Reshaping a minibinder against a Chlorovirus deaminase

The binder covers a largely helical surface of a CMP/dCMP-type deaminase domain-containing protein from Chlorovirus, where nonpolar side chains lie among polar groups and neighbouring loops. The binder is a helical miniprotein of 68 residues.

Target sequence: MTRLDEAIESAIEQAKRSTGPFKHGCVVLSGKKIISEGHNHTRKQIGTFSVHAEMDALWKIYDSDLYEHKKAVIVRVNDSGKLANSRPCVICMAALQQHGVKTIVYSTPCGRLNMERI

Starting binder sequence: DHEYRKYRRELEELKREFERIQRREPSRRALRAIRAIEMVLEHASAEELRDGALQFIEKLREEIKELQ

Folding the sequences together gives this model.
Amino acid sequence: MTRLDEAIESAIEQAKRSTGPFKHGCVVLSGKKIISEGHNHTRKQIGTFSVHAEMDALWKIYDSDLYEHKKAVIVRVNDSGKLANSRPCVICMAALQQHGVKTIVYSTPCGRLNMERI
Amino acid sequence: DHEYRKYRRELEELKREFERIQRREPSRRALRAIRAIEMVLEHASAEELRDGALQFIEKLREEIKELQ
């Protein structure tokens, strides 16, 4: 099993922790090591704000490595347990780039994975 | 739209703060933050800002505390 395969499985497990109708998971890798993981969830209070899986994962990275290039795996799991489109939005893409993520792997509408340099 | 203008104002203010930090002591972290804010201001739709700007802004404020 490759390190990427392990990251994909972890991202799927994170997505399944989401209690909302959209289940997204994100895992951030530094080299071969998973350094953070997150899933979408709602913040409390009157207004429900959806916390994106990418932002949830990035919040857990406070000490940035100056030289290190990161990869992020972002997945969405639909109601039938299959992968669905998870390409990050502009704000999440900017946040990923800010944290030194150079490559993303995300699930596509056909249930496959796509790799993109950012 | 009130939220759209509010978030844009906050992001522009944060960008200026990172630019001040960058001028005093150049760093990769400040430069990356400036670039990320520019990308969002140039490319994010009003809907994307309403949905995601708060989290992004909160993270940027934490970055400023660490860099000061």
């Amino acid at each position: 099993m490759t390190r990427l395969d392990e990251a994909i499985e972890s991202a799927i497990e994170q997505a399944k922790r989401s209690t909302g109708p959209f289940k997204h998971g994100c895992v951030v890798l530094s080299g071969k090591k998973i350094i953070s993981e997150g899933h979408n969830h709602t913040r409390k209070q009157i207004g429900t704000f959806s916390v994106h899986a990418e932002m949830d994962a990035l919040w857990k990275i406070y000490d940035s490595d100056l030289y290190e290039h990161k990869k992020a795996v972002i997945v969405r799991v639909n109601d039938s347990g299959k992968l669905a489109n998870s390409r990050p939005c502009v704000i999440c893409m900017a946040a990923l780039q800010q944290h030194g993520v150079k490559t993303i792997v995300y699930s596509t509408p056909c249930g496959r994975l796509n790799m993109e340099r950012i | 739209d009130h939220e759209y203008r509010k978030y844009r104002r906050e992001l522009e203010e944060l960008k200026r703060e990172f630019e001040r930090i960058q001028r005093r002591e150049p760093s990769r972290r400040a430069l990356r933050a400036i670039r990320a804010i520019e990308m969002v201001l140039e490319h994010a739709s009003a809907e994307e800002l309403r949905d995601g700007a708060l989290q992004f802004i909160e993270k940027l404020r934490e970055e400023i505390k660490e860099l000061q």

All structures and outcomes here come from computation, and none has been measured. Each variant is made from the best design so far, called the parent, and compared with it. Edited residues always belong to the binder, and the residues they touch belong to the target.

What does M39Q+A53G do to the starting design? M39, in helix 2, rests against target M93 and A94, while A53, in helix 3, grazes I91.

Prediction: The modelled interaction gets stronger, and this variant becomes the parent. Q39 only brushes V90 and A94, and G53 still grazes I91. Elsewhere, binder K59 gains a hydrogen bond to target H99. The edited residues' own contacts do not explain the gain.

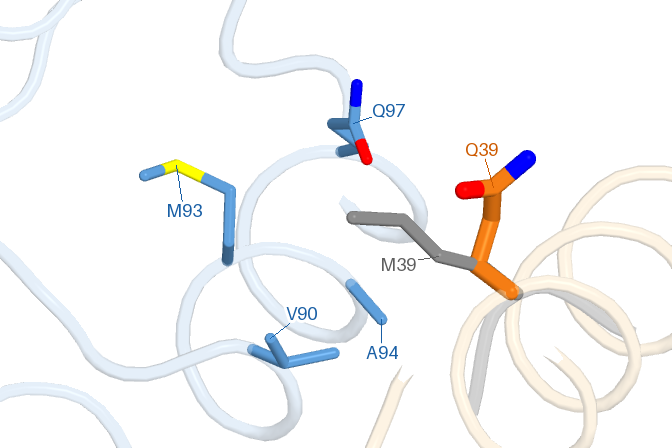
M39Q, with the old side chain in gray, the new one in orange, and target V90, M93, A94 and Q97 in blue. Dashes in these pictures mark polar contacts in a single prediction; some don't hold up in repeat predictions, and the text doesn't count them.

What follows from Q55L+E58W+K59S, all in helix 3? Q55 hydrogen-bonds to the backbone of target S50 and H52, and E58 forms a salt bridge with R43. K59 lies against M55, L58 and W59 and bonds to H99.

Prediction: The predicted effect is negative. L55 contacts V51 and M55, W58 meets W59, and S59 hardly reaches the target. Leucine's side chain cannot hydrogen-bond and serine covers little surface, so either may contribute.

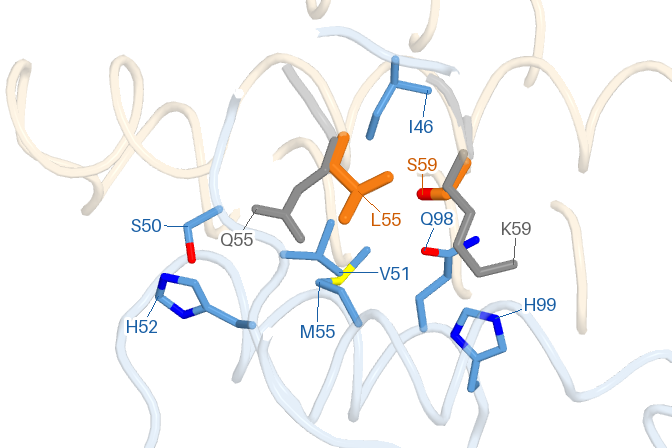
Q55L and K59S, with target residues including S50, H52, M55 and H99.

How does A33N+K59W fare? A33, in helix 2, lightly touches target Q98, while K59 spans the patch around W59 and H99.

Prediction: The pair is predicted to be strongly deleterious. The binder can no longer be placed reliably on the target, so there are no contacts to interpret. Tryptophan may be too bulky here, though A33N could also be responsible.

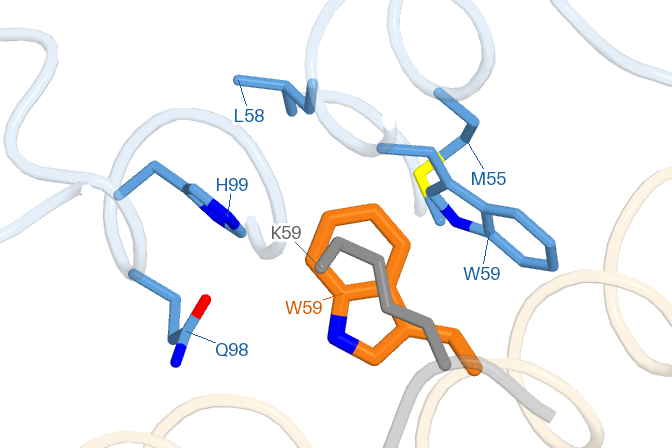
K59W, with target M55, L58, W59, Q98 and H99.

What happens with G52V+E62R in helix 3? G52 makes only glancing contact with target I91, and E62 leans on W59.

Prediction: These edits are predicted to boost binding, and both are carried forward. V52 sits against H52 and I91, plausibly filling space that glycine leaves open. R62 keeps the W59 contact and adds a hydrogen bond to its backbone, something arginine can donate and a charged glutamate cannot. Their separate shares are unknown.

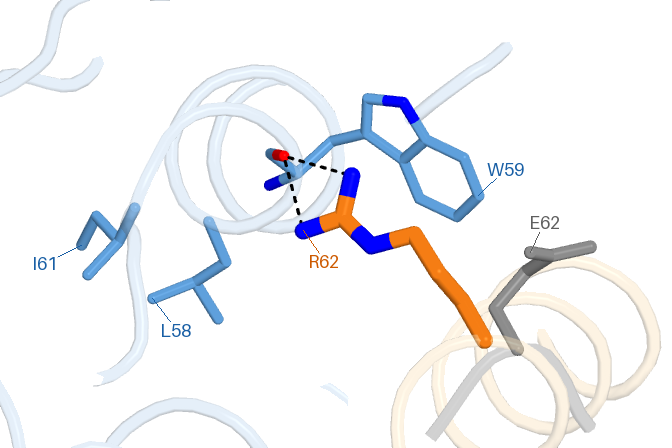
E62R beside target L58, W59 and I61.

How does A36T+E58Y compare with this parent? A36, in helix 2, nestles against target A94 and Q98, and E58 pairs with R43.

Prediction: The modelled interaction gets much weaker. T36 keeps the same neighbours, while Y58 gives up the salt bridge and merely skims W59. The lost charge pair may matter, as may a branched threonine where the helix approaches the target closely.

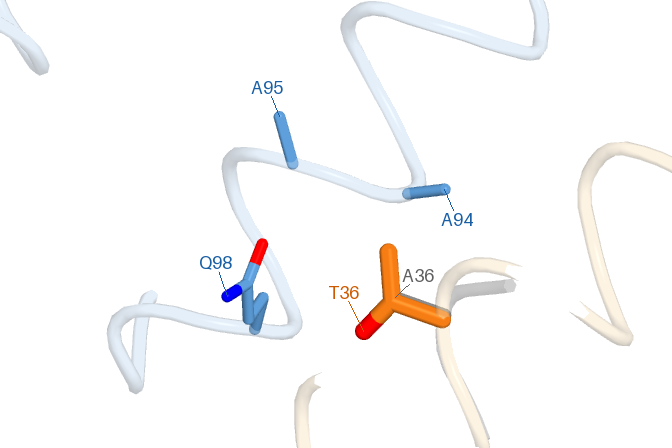
A36T beside target A94, A95 and Q98.

What is the effect of E42R+K59L+E66R? Neither E42 in helix 2 nor E66 in helix 3 has a lasting target contact. K59 touches target W59 and hydrogen-bonds to H99.

Prediction: The predicted effect is positive, making this the new parent. L59 settles against L58, W59 and H99, a largely nonpolar patch that probably suits leucine. R66 bonds to the I61 backbone and contacts D63, while R42 remains without a partner. Binder R29 also picks up target Y67, so several changes could contribute.

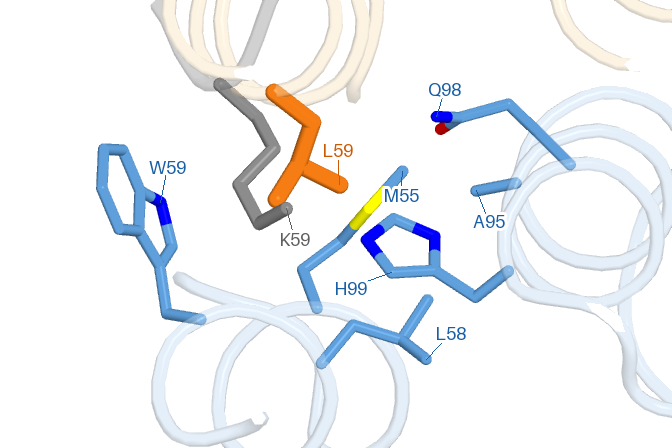
K59L, with target residues including L58, W59 and H99.

What does D51H+V52I change? In helix 3, D51 hydrogen-bonds to target H52, and V52 touches H52 and I91.

Prediction: The pair is predicted to be neutral, so the parent stays. Binder H51 loses the bond and only brushes target F49, while I52 keeps valine's partners. The aspartate's hydrogen bond appears dispensable in this setting.

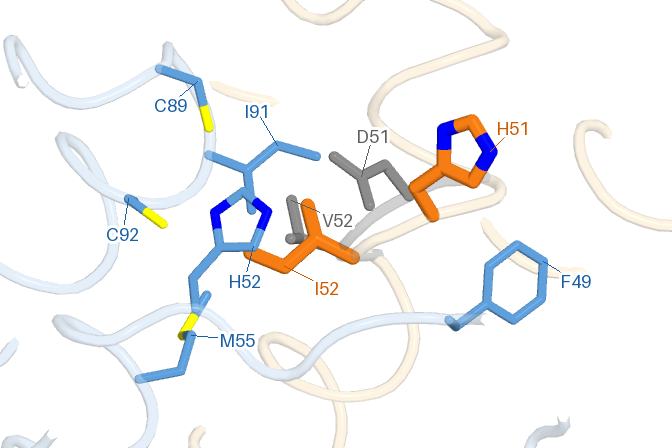
V52I and D51H, with target residues including F49, H52 and I91.

Where does R29Q+L59E lead? R29, in helix 2, forms a salt bridge with target D63, lies along L66 and Y67, and hydrogen-bonds to Y67. L59 covers L58, W59 and H99.

Prediction: This variant is predicted to diminish binding. Q29 retains only contact with Y67. E59 bonds to H99 but leaves L58 and W59. Both the missing salt bridge and a carboxylate beside nonpolar surface are plausible costs.

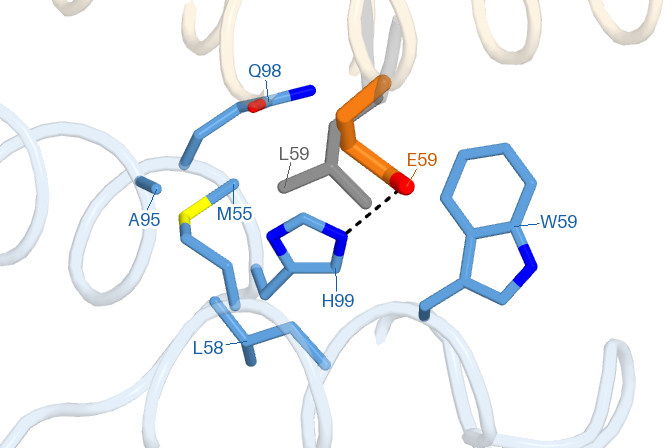
L59E, with target residues including L58, W59 and H99.

What comes of E58Y+R62L+R66E? E58 pairs with target R43, R62 bonds to the backbone of L58 and W59, and R66 bonds to that of I61 while touching D63.

Prediction: The modelled interaction weakens. Y58 finds I46 and W59, but L62 has no stable partner and E66 just grazes Y62. The new aromatic contacts apparently fail to replace the lost polar ones.

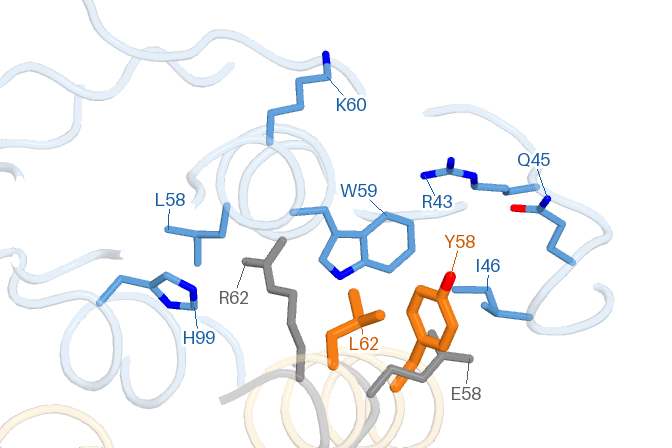
R62L and E58Y, with target residues including R43, I46, L58 and W59.

How does V52I+L59E turn out? V52 rests on target H52 and I91, and L59 on L58, W59 and H99.

Prediction: It is predicted to be deleterious. I52 keeps the same partners, while E59 touches M55 and W59 and bonds to H99. Both variants containing L59E fall behind, suggesting that this hydrogen bond does not repay the cost of partly burying a negative charge.

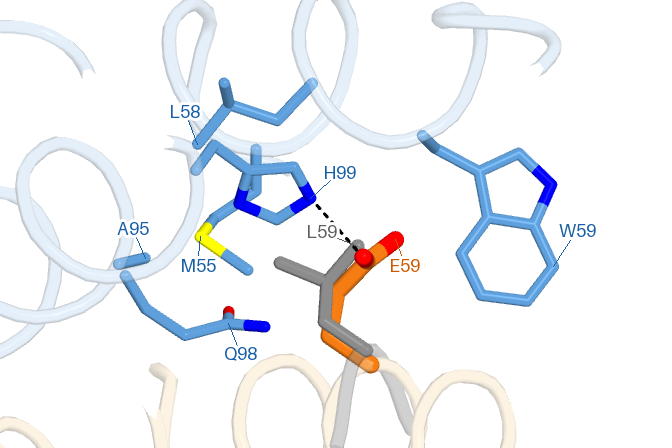
L59E among target residues including M55, W59 and H99.

What about R28M+Q39I+L59K? In helix 2, R28 grazes target H69 and Q39 grazes V90. L59 occupies the patch around W59.

Prediction: Here the predicted effect is negative. M28 gains Y67, I39 gains A94, and K59 contacts M55, L58 and W59 and bonds to H99. However, binder R29 loses target Y67. That loss, or the cost of shielding lysine from water, may outweigh the added contacts.

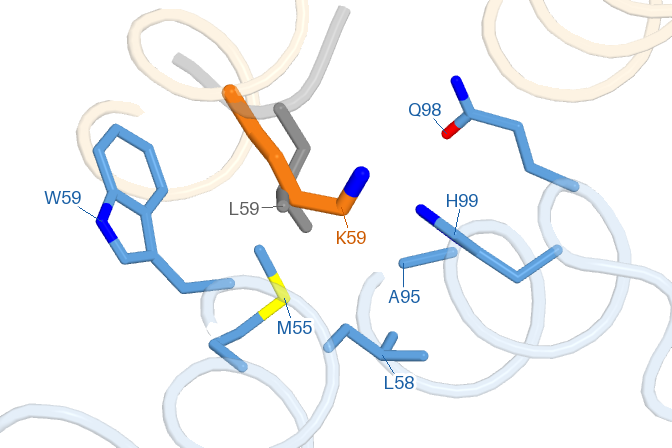
L59K, with target residues including M55, L58, W59 and H99.

What happens when E58D+R66S shortens two side chains? E58 reaches target R43, and R66 reaches D63 and the I61 backbone.

Prediction: The modelled interaction is essentially unchanged, and the parent is kept. D58 touches W59 without the salt bridge, and S66 makes no lasting contact. Binder R28 forms salt bridges with target D65 and E68, which may compensate.

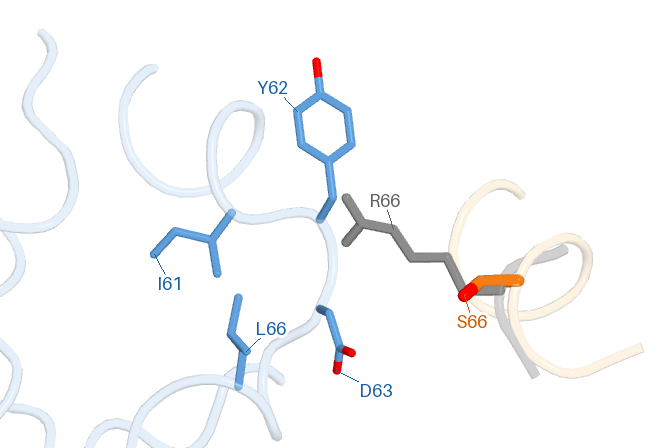
R66S, with target I61, Y62, D63 and L66.

How does the design respond to L59R+R66E? L59 lies on target L58, W59 and H99, while R66 engages I61 and D63.

Prediction: The combination is predicted to be neutral and is not adopted. R59 lies against W59 and H99 and hydrogen-bonds to H99 and the I61 backbone. E66 only skims Y62. Binder R59 may be taking over the backbone bond that R66 supplied.

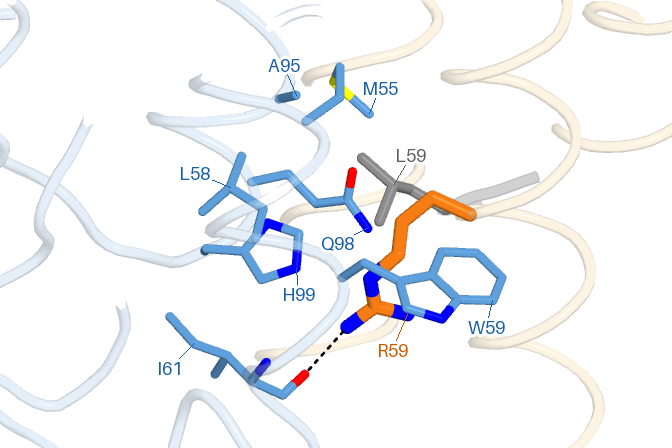
L59R, with target residues including W59, I61 and H99.

What does R29W+R62L bring? R29 engages target D63, L66 and Y67, and R62 bonds to the backbone of L58 and W59.

Prediction: The edits are predicted to diminish binding. W29 loses arginine's partners and just brushes Q98. L62 touches W59 without the hydrogen bonds, and binder R32 loses its bond to the target L66 backbone. Lost polar contacts at either site could account for the decline.

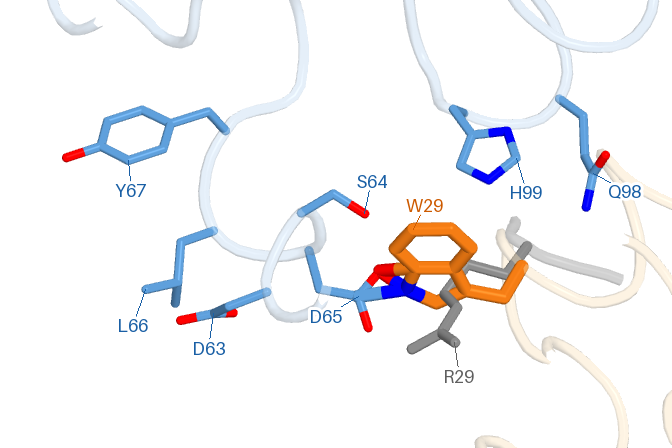
R29W, with target residues including D63, L66, Y67 and Q98.

And A36S+R62L? A36 sits against target A94 and Q98, while R62 lies on W59 and bonds to the nearby backbone.

Prediction: The modelled interaction gets weaker. S36 keeps only A94, and L62 rests on W59 with no hydrogen bonds. Every variant containing R62L loses ground, which points to a role for arginine's backbone bonds, although the edit never appears alone.

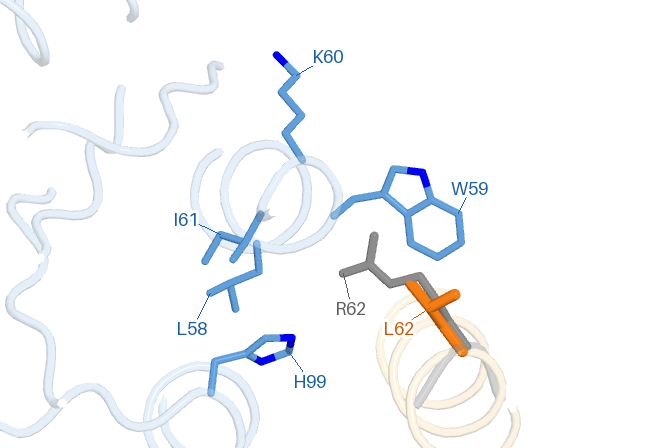
R62L, with target residues including L58, W59 and I61.

What results from V52I+L59R? V52 contacts target H52 and I91, and L59 contacts L58, W59 and H99.

Prediction: The predicted effect is strongly negative. I52 keeps its neighbours, and R59 covers the patch, bonding to H99 and the L58 backbone. Binder R62 loses its own bond to that backbone, and binder R29 loses target Y67. Each edit has appeared in a neutral variant, so context seems to matter. With R66 retained, the arginines at binder positions 59, 62 and 66 may crowd or repel one another.

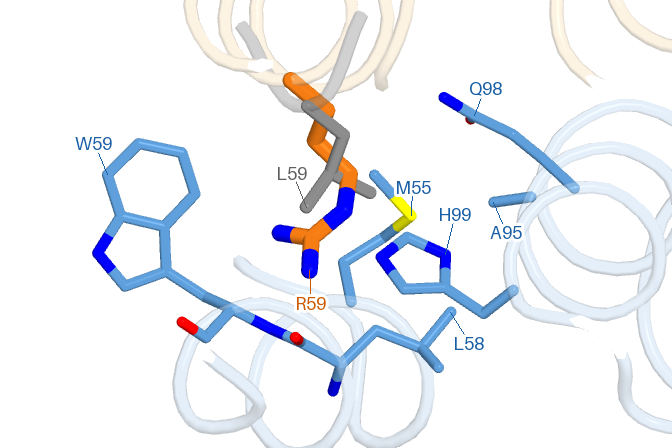
L59R among target residues including M55, L58, W59 and H99.

What if R29L+R66F makes two charged positions nonpolar? R29 pairs with target D63 and touches L66 and Y67, while R66 contacts I61 and D63.

Prediction: The exchange is predicted to be neutral, leaving the parent in place. Both L29 and F66 lie against target L66 and Y67, and F66 also meets D63. Nonpolar packing plausibly makes up for the lost salt bridge and hydrogen bonds.

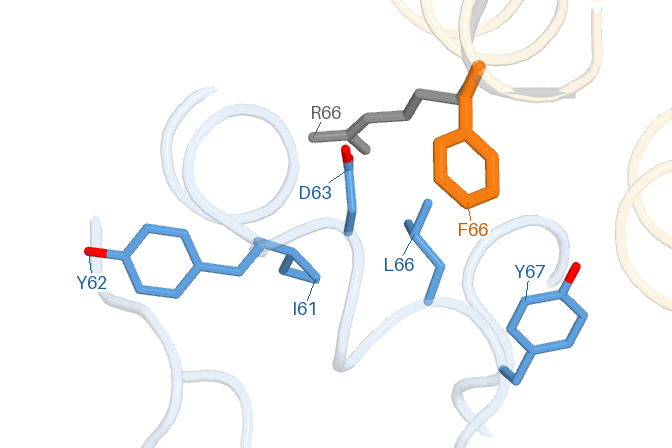
R66F, with target residues including D63, L66 and Y67.

How does R29Y+Q55I perform? R29 contacts target D63, L66 and Y67. Q55 bonds to the S50 and H52 backbone and touches V51 and M55.

Prediction: This pair is predicted to be deleterious. Y29 finds no stable partner, I55 keeps only M55, and binder E58 loses its salt bridge to target R43. As with Q55L, a nonpolar side chain cannot supply glutamine's hydrogen bonds, a likely part of the cost.

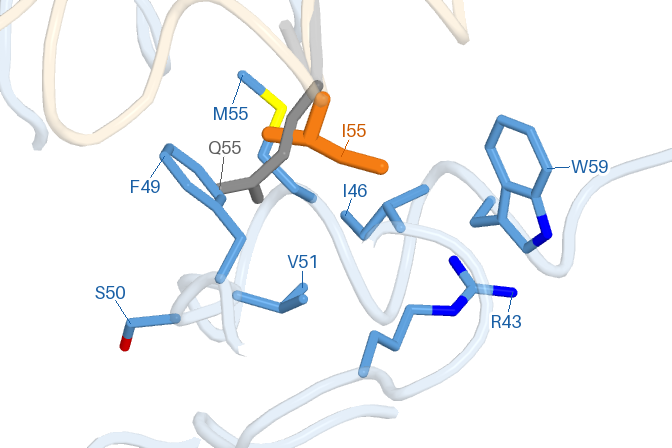
Q55I, with target residues including R43, S50, V51 and M55.

The best design overall carries M39Q+E42R+G52V+A53G+K59L+E62R+E66R. Its modelled interaction is much stronger than that of the starting design, and its interface is predicted with confidence.

Final binder sequence: DHEYRKYRRELEELKREFERIQRREPSRRALRAIRAIEQVLRHASAEELRDVGLQFIELLRREIKRLQ

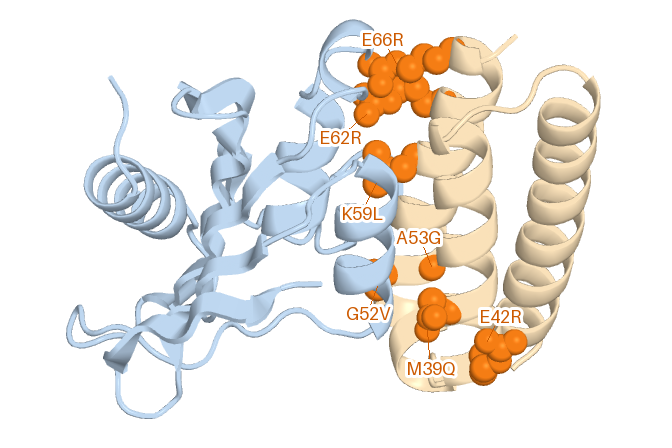
The whole final complex, with the target in pale blue, the binder in pale orange and side chains that differ from the start as orange spheres.

Because edits always come in groups, what this target wants at any one position is an inference. The predictions favor a nonpolar centre: binder A36, V40, V52 and F56 cover the target helix bearing I91, A94 and A95, and binder L59 covers target L58, W59 and H99. Alanine appears preferable to serine or threonine at position 36. Leucine is the best supported choice at 59, where variants with glutamate, serine, tryptophan or a restored lysine fall behind, and arginine is tolerated alongside R66E but not alongside V52I.

Around that centre, the predictions favor side chains that hydrogen-bond to the target backbone, especially binder Q55 and R62, and they argue against aliphatic replacements there. Position 58, near target R43, does best with an acidic residue and poorly in variants with aromatic ones. At position 29, facing target D63, L66 and Y67, they favor arginine, or leucine together with F66, over glutamine, tryptophan or tyrosine. Binder positions 51 and 66 appear more forgiving.